An antibody Fv against a LysR family transcriptional regulator

The surface covered by this antibody spans short helices, a pair of strands and an arginine-rich turn on a LysR family transcriptional regulator from Actinomycetes. All structures here are computed, and every change in binding is a model's prediction for that variant's interface, not a measurement.

Target sequence: MDTRKLKYFLAVVDHDGFNRAAEHLLIAQPSLSQTIASLEKDLGVPLFHRIGRRAILSEAGKELVGPARLVMRDLDAAQSAVQALRGVRSGRLDITTMPSPGI

Starting Fv: VH: EVQLVESGGGLVQPGGSLRLSCAASGFTDDDPDYHWVRQAPGKGLEWVASIYVEDGYISYADSVKGRFTISADTSKNTAYLQMNSLRAEDTAVYYCARDKYPDGFGGGYSDGDYFHYWGQGTLVTVSS VL: DIQMTQSPSSLSASVGDRVTITCRASQSIALALAWYQQKPGKAPKLLIYSASVLASGVPSRFSGSRSGTDFTLTISSLQPEDFATYYCQQSEGEPITFGQGTKVEIK

A model of the two together, with the target as the first chain:
């Protein structure tokens, strides 16, 4: 399980299906479907069921949404923290002058 | 090998009724979708009706609503199209079609209706 | 209803030619577009689904592409067995709708 698989899962949730999620992600729909299948294998449960023309969240899928969003938020926060340090010092980042670890 | 076979076509007078069958064989999925697509002589393709057996979702083209009824019998792997109050404009070859369910995307997910499998068609002629 | 406008309605081409058929959706359908081939007296055969994905057993000379609501079927080098009528189909909305067809004829 990795953050790319969670990003793709959330795209399917946020864009109401595989077709629109694949469009948003700029990938082929089979690639998206394979990525979701890989995530389901990692977790050992299906995340979607087909109803009529649509894939809808399973109970496990519904439970994953919240945690998946937190992972993506924390990833963004971690990246932003490092980028903020680059912006603070004279247009150049020098990590040898950063505060000691452990603070 | 997978196969769809339509039957029940024929000649019928306007206002008459006809029942089409679509027998499916060789499919490994127990939650089938069935679609009827028709083609008038020398004309293009027109979607008629769909049934998704798992959740019982059914939809019809406006041109057939209230006159046609789609149904399925999972014990016989067969879909039906009951056609009532037939009109001359219903004259067409009627095809049964299915999507690739759920194997189409490596993980068993399909979004949209892509008719991977077609029967040979059955001719319905509505004429005096 | 989502209308699919297909062009040209017919074309003549020689074996080996590159053939391009276009289909325009009246509104966004994202990637929900299929292409079918139909020969006289036969059922349609799926060529391309999800705008660009080659169906099983379809030769690689067939390809599909998208630009917004404009979709293109390309046959890179036309073969004798490719003379047929081609249809696009959208699956984004109900009713499911087809383009009017493009007949590809031998020159």
């Amino acid at each position: 399980m990795d953050t790319r698989k969670l990003k793709y899962f959330l795209a399917v949730v946020d864009h109401d299906g595989f077709n629109r999620a694949a469009e948003h992600l700029l990938i082929a729909q089979p690639s998206l479907s394979q990525t979701i299948a890989s995530l389901e294998k990692d977790l050992g449960v299906p995340l979607f069921h087909r109803i009529g023309r649509r894939a809808i969240l399973s109970e496990a899928g519904k439970e994953l949404v919240g945690p998946a969003r937190l992972v993506m938020r924390d990833l963004d926060a971690a990246q932003s923290a490092v980028q903020a340090l680059r912006g603070v010092r004279s247009g150049r980042l020098d990590i040898t002058t950063m505060p000691s670890p452990g603070i | 090998e997978v196969q769809l076979v339509e039957s029940g076509g024929g000649l019928v007078q306007p206002g008459g009724s006809l029942r089409l069958s679509c027998a499916a064989s060789g499919f490994t999925d127990d939650d089938p979708d069935y679609h009827w697509v028709r083609q008038a002589p020398g004309k293009g393709l027109e979607w008629v009706a769909s049934i998704y057996v798992e959740d019982g979702y059914i939809s019809y083209a406006d041109s057939v609503k209230g006159r046609f009824t789609i149904s399925a019998d999972t014990s016989k792997n067969t879909a039906y199209l009951q056609m009532n109050s037939l009109r001359a404009e219903d004259t067409a070859v009627y095809y049964c079609a299915r999507d690739k369910y759920p194997d189409g995307f490596g993980g068993g997910y399909s979004d949209g209706d892509y008719f991977h499998y077609w029967g040979q068609g059955t001719l319905v002629t509505v004429s005096s | 209803d989502i209308q699919m406008t297909q062009s040209p309605s017919s074309l003549s081409a020689s074996v080996g030619d590159r053939v391009t058929i276009t289909c325009r959706a009246s509104q966004s359908i994202a990637l929900a577009l299929a292409w079918y081939q139909q020969k006289p007296g036969k059922a349609p055969k799926l060529l391309i689904y999800s705008a660009s994905v080659l169906a099983s057993g379809v030769p690689s000379r067939f390809s599909g592409s998208r630009s917004g609501t404009d979709f293109t079927l390309t046959i890179s080098s036309l073969q004798p067995e490719d003379f047929a009528t081609y249809y696009c189909q959208q699956s984004e909305g109900e009713p499911i709708t087809f383009g009017q067809g493009t007949k590809v004829e031998i020159k």

Binder residues carry the prefix HC or LC, for heavy or light chain, and are numbered sequentially along each chain; residues without a prefix belong to the target. Initially, CDR-L1 lies along the helix bearing N19, R20 and E23, CDR-H2 covers the turn at I51, G52 and R53, and CDR-H3 reaches F18, E40 and F48. Each design is made from the template, the best sequence so far.

The first design, HC Y57→R, HC D111→E and LC L31→V, is predicted to perform on par with the template. HC R57 gives up packing on G52 and brings a positive charge near R53. HC E111 keeps the hydrogen bonds to the backbone of F18 and N19, while LC V31 moves from A22 and E23 to N19 and Q29, losing a backbone hydrogen bond. These changes may be minor or may offset one another, and none is kept.

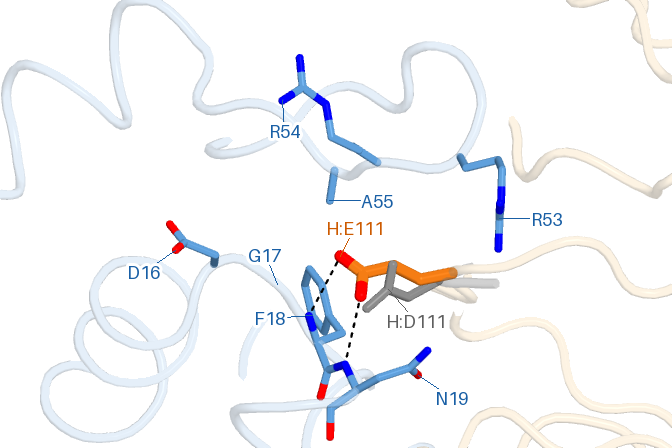
HC D111→E near target G17, F18 and N19, with the old side chain gray, the new one orange and target residues blue. The close-ups each come from a single predicted structure, whose polar contacts are dashed; the text counts only contacts that most of the models share.

For HC Y52→T with LC V53→F, the computed effect on binding is negative. In the template, HC Y52 rests on G52 and R53, and LC V53 on P30. Threonine may be too short for the first contact, or phenylalanine too large for the second, but the variant cannot be placed reliably enough to tell.

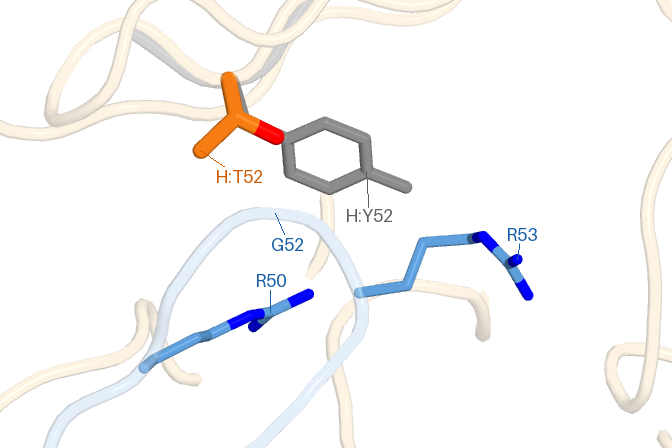
HC Y52→T, laid onto the earlier pose, beside target R50, G52 and R53.

The binder with HC F105→Y and HC D113→E is expected to match the template. The tyrosine settles on E40, V45 and P46, where the phenylalanine had no steady contact. However, HC E113 only grazes R53, and LC S28 loses its backbone hydrogen bond to R20. The template stands.

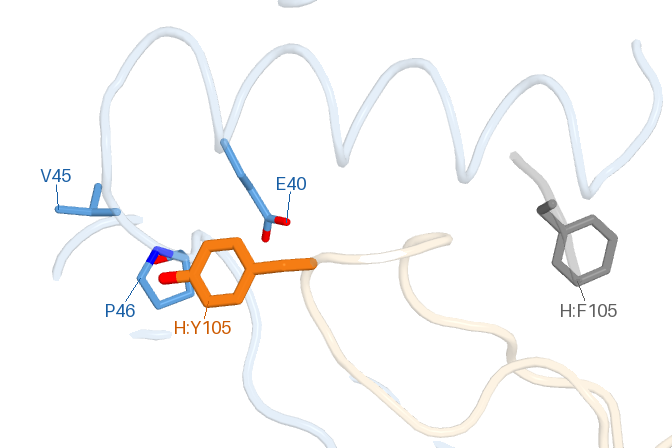
HC F105→Y near target E40, V45 and P46, with the old binder laid onto the new pose.

Predicted affinity after HC G107→L and HC D111→N is essentially unchanged. The leucine finds no lasting partner, whereas the glycine brushed A37. The neutral asparagine packs on G17 but lacks the aspartate's hydrogen bonds to F18 and N19. At R50, a new salt bridge from HC D31 replaces packing by HC Y101, perhaps compensating. Neither mutation is retained.

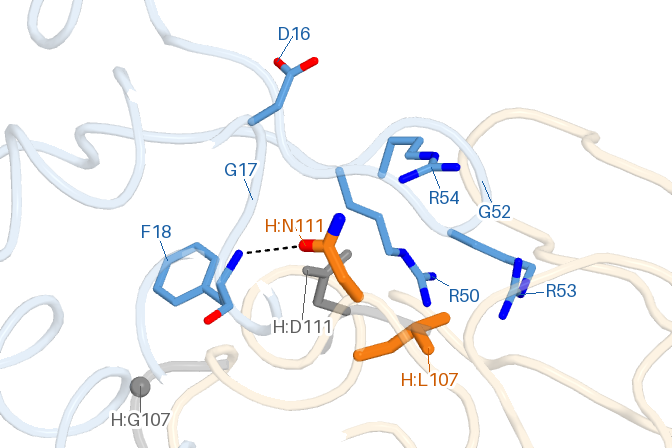
HC D111→N and HC G107→L, with target residues including G17, F18 and R50.

The sequence containing HC D55→S and LC E92→D is modelled to bind far more tightly, and becomes the template. HC S55 still packs on I51, though here without the hydrogen bond to G52. LC D92 preserves the bonds to N19, R20 and R53 with a shorter side chain. HC D31 gains a salt bridge to R50, but that also appeared in the previous design without benefit, so the contacts do not readily explain the gain.

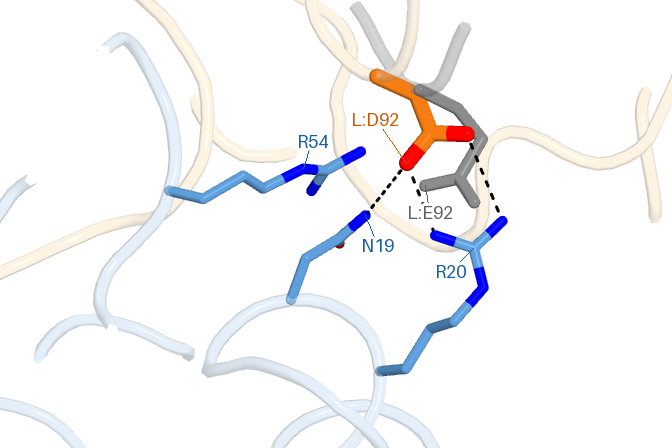
LC E92→D beside target N19, R20 and R54.

Against the target, the HC P32→Y and LC A32→P variant is predicted to perform far worse, and no dependable pose emerges. HC P32 had no steady contact, while LC A32 bonded to N19 through its backbone. Proline lacks an amide hydrogen and could break that bond, although replacing the HC proline might also reshape CDR-H1.

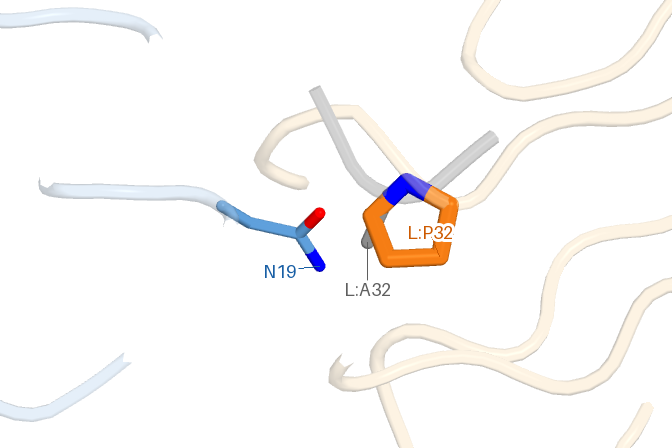
LC A32→P beside target N19.

Computing HC S55→V with LC I29→L gives a strongly negative result for binding. The valine packs on R50 instead of I51, and HC Y101 loses its own contact with R50. LC L29 retains the backbone bond to N19, so any harm there would be indirect, perhaps through the shape of the loop. The template is unchanged.

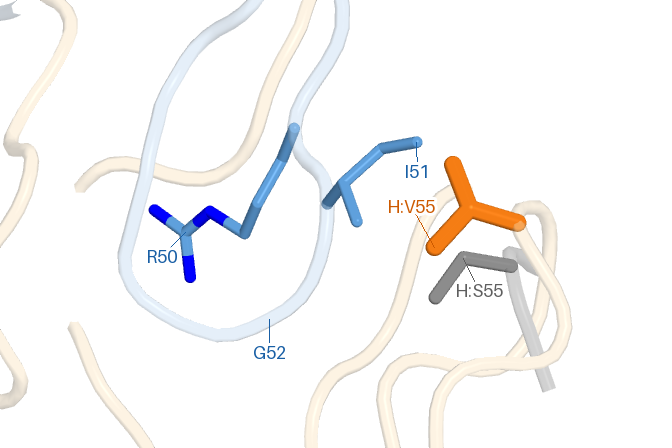
HC S55→V near target R50, I51 and G52.

The binder with HC Y52→S, HC F105→I and HC G108→Y is expected to underperform the template. HC I105 adds E40 to the contacts with V45 and P46, and HC Y108 packs on P30 and S33, where glycine scarcely reached S33. Yet HC S52 merely skims G52, giving up the ring's packing on R50, G52 and R53, and the HC D31 salt bridge disappears. Losing the ring is a plausible cause, as with threonine earlier.

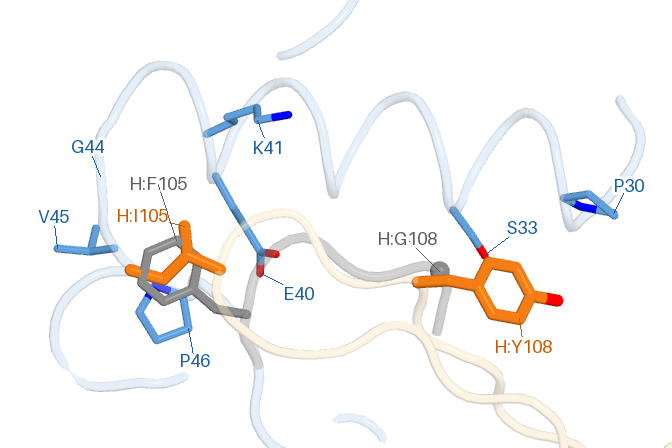
HC F105→I and HC G108→Y near target P30, S33, E40, V45 and P46.

Modelled affinity after HC G108→A, HC G112→T and LC P95→T is improved, and all three enter the template. HC A108 forms a backbone-to-backbone hydrogen bond with F48 and packs on F48, H49, R50 and A55, while HC Y109 leaves F18 and F48. HC T112 exchanges a backbone bond with R53 for packing on N19, LC T95 just reaches R53, and HC D113 gains a salt bridge to R53. A small residue lying close against the strand is an attractive explanation, though it is not tested alone.

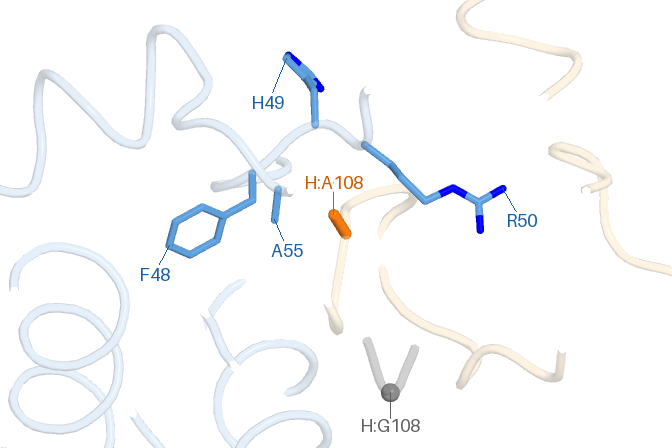
HC G108→A against target F48, H49, R50 and A55, with the old binder laid onto the new pose.

The sequence containing HC Y52→L, HC A108→Y and LC A32→H is predicted to bind much more loosely and is set aside. With no trustworthy pose, only the old contacts offer clues. Leucine removes the ring from G52 and R53, tyrosine may not fit where alanine meets F48, and histidine may crowd the backbone bond to N19.

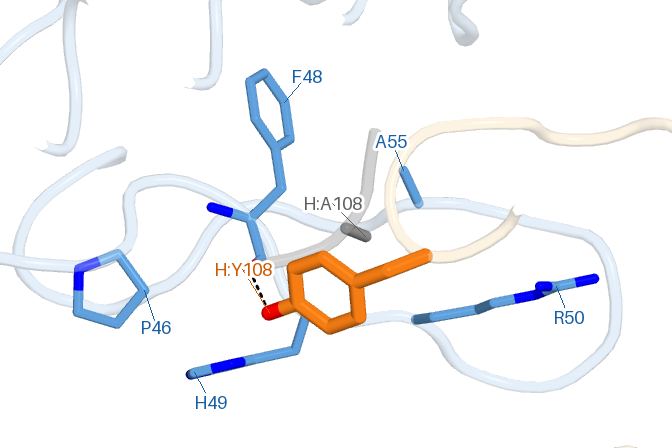
HC A108→Y near target F48, H49, R50 and A55.

The HC F105→N, HC D113→E and LC I29→L variant performs far worse than the template in the prediction. The polar asparagine abandons the patch of E40, G44, V45 and P46, and HC E113 touches R53 without the salt bridge. LC L29 still bonds to N19, but its presence in another steep decline makes it suspect too. HC D113→E was earlier part of a neutral design, so it seems the less likely cause.

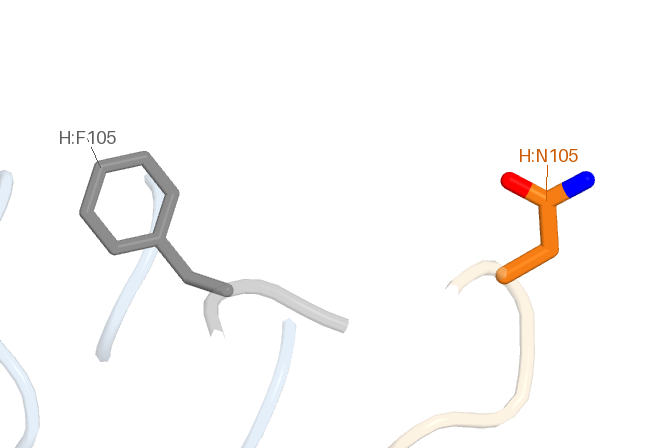
HC F105→N, with the old binder laid onto the new pose and no target residue close enough to draw.

For HC D103→E, HC Y109→R and HC D113→R, the computed outcome is probably negative, and the template stays. HC E103 loses marginal contacts with A37 and K41. HC R109 turns the hydrogen bond with E40 into a salt bridge but no longer packs on I36. HC R113 replaces attraction to R53 with a like charge, which may outweigh the new ion pair.

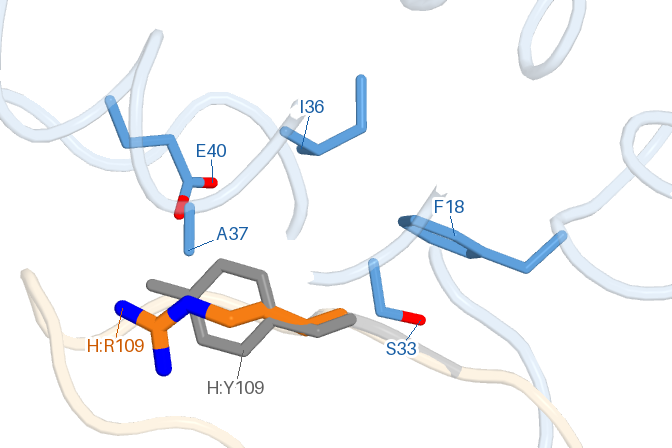
HC Y109→R near target S33, I36, A37 and E40.

The binder with LC Y49→W and LC D92→G is predicted to fall short of the template. Tryptophan packs on P30 as tyrosine did, whereas glycine cannot form the salt bridge to R20. That missing charge is the simplest explanation, although HC F105 also slips off E40 and V45.

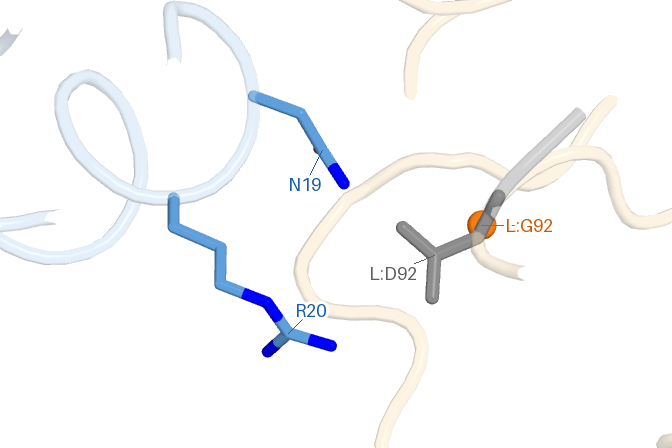
LC D92→G beside target N19 and R20.

Expected affinity after LC D92→E and LC I96→L is about the same, and neither is adopted. The glutamate keeps the R20 salt bridge and adds a hydrogen bond to N19, while the leucine largely withdraws from R53. Either acid seems to serve at LC 92. This hints that HC D55→S drove the earlier gain, though the background now differs.

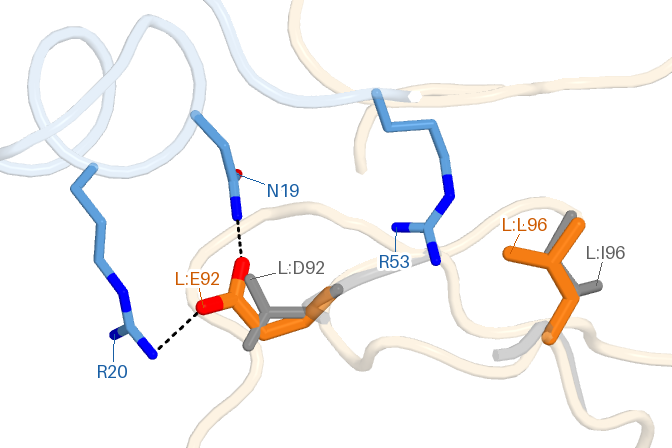
LC D92→E and LC I96→L near target N19, R20 and R53.

The sequence containing HC Y52→F, HC D103→V and HC F105→L is modelled to bind more tightly and becomes the template. HC F52 keeps the packing on G52 and R53 but loses the hydrogen bond to R53, which gains one from HC S50. HC V103 only brushes A37, and HC L105 covers E40, G44 and V45 while releasing P46. The tyrosine hydroxyl appears dispensable, but the gain cannot be assigned to one mutation.

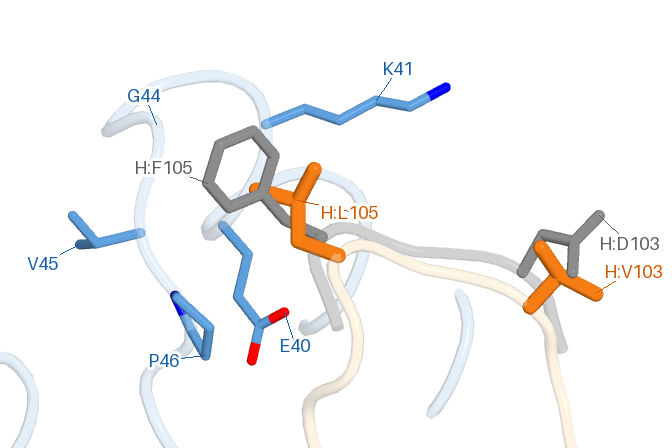
HC F105→L and HC D103→V near target E40, K41, G44, V45 and P46.

This design is the best overall, with a confidently modelled interface and far better predicted binding than the start. It carries HC Y52→F, D55→S, D103→V, F105→L, G108→A and G112→T, together with LC E92→D and P95→T.

Final Fv: VH: EVQLVESGGGLVQPGGSLRLSCAASGFTDDDPDYHWVRQAPGKGLEWVASIFVESGYISYADSVKGRFTISADTSKNTAYLQMNSLRAEDTAVYYCARDKYPVGLGGAYSDTDYFHYWGQGTLVTVSS VL: DIQMTQSPSSLSASVGDRVTITCRASQSIALALAWYQQKPGKAPKLLIYSASVLASGVPSRFSGSRSGTDFTLTISSLQPEDFATYYCQQSDGETITFGQGTKVEIK

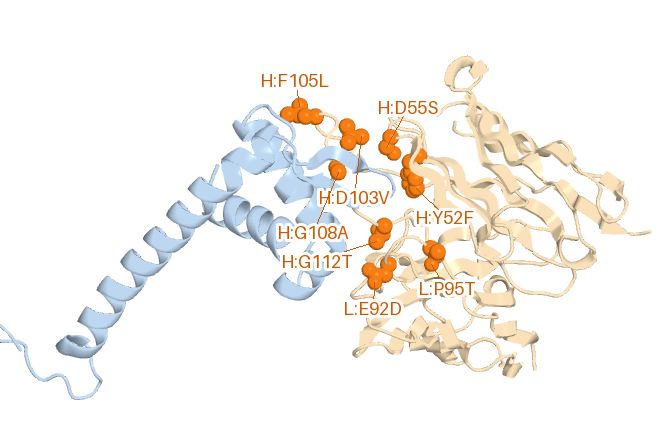
The final complex, with the target pale blue, the binder pale orange and side chains that differ from the start as orange spheres.

With the caution that mutations were always tried in groups, the predictions favor a binder that meets the target's arginines with acids: aspartate at HC 113 for R50 and R53, and aspartate or glutamate at LC 92 for R20. They favor an aromatic ring at HC 52 over G52 and R53, serine at HC 55 beside I51, alanine at HC 108 against F48, and a hydrophobic side chain at HC 105 near V45. HC Y109 spans the helix from S33 to E40, and the CDR-L1 backbone holds N19, with LC I29 and LC A32 best left as they are. The changes to avoid are those that accompany weaker predicted binding: loss of the ring at HC 52, valine at HC 55, asparagine at HC 105, tyrosine at HC 108, loss of the acid at LC 92 and, less certainly, arginine at HC 113.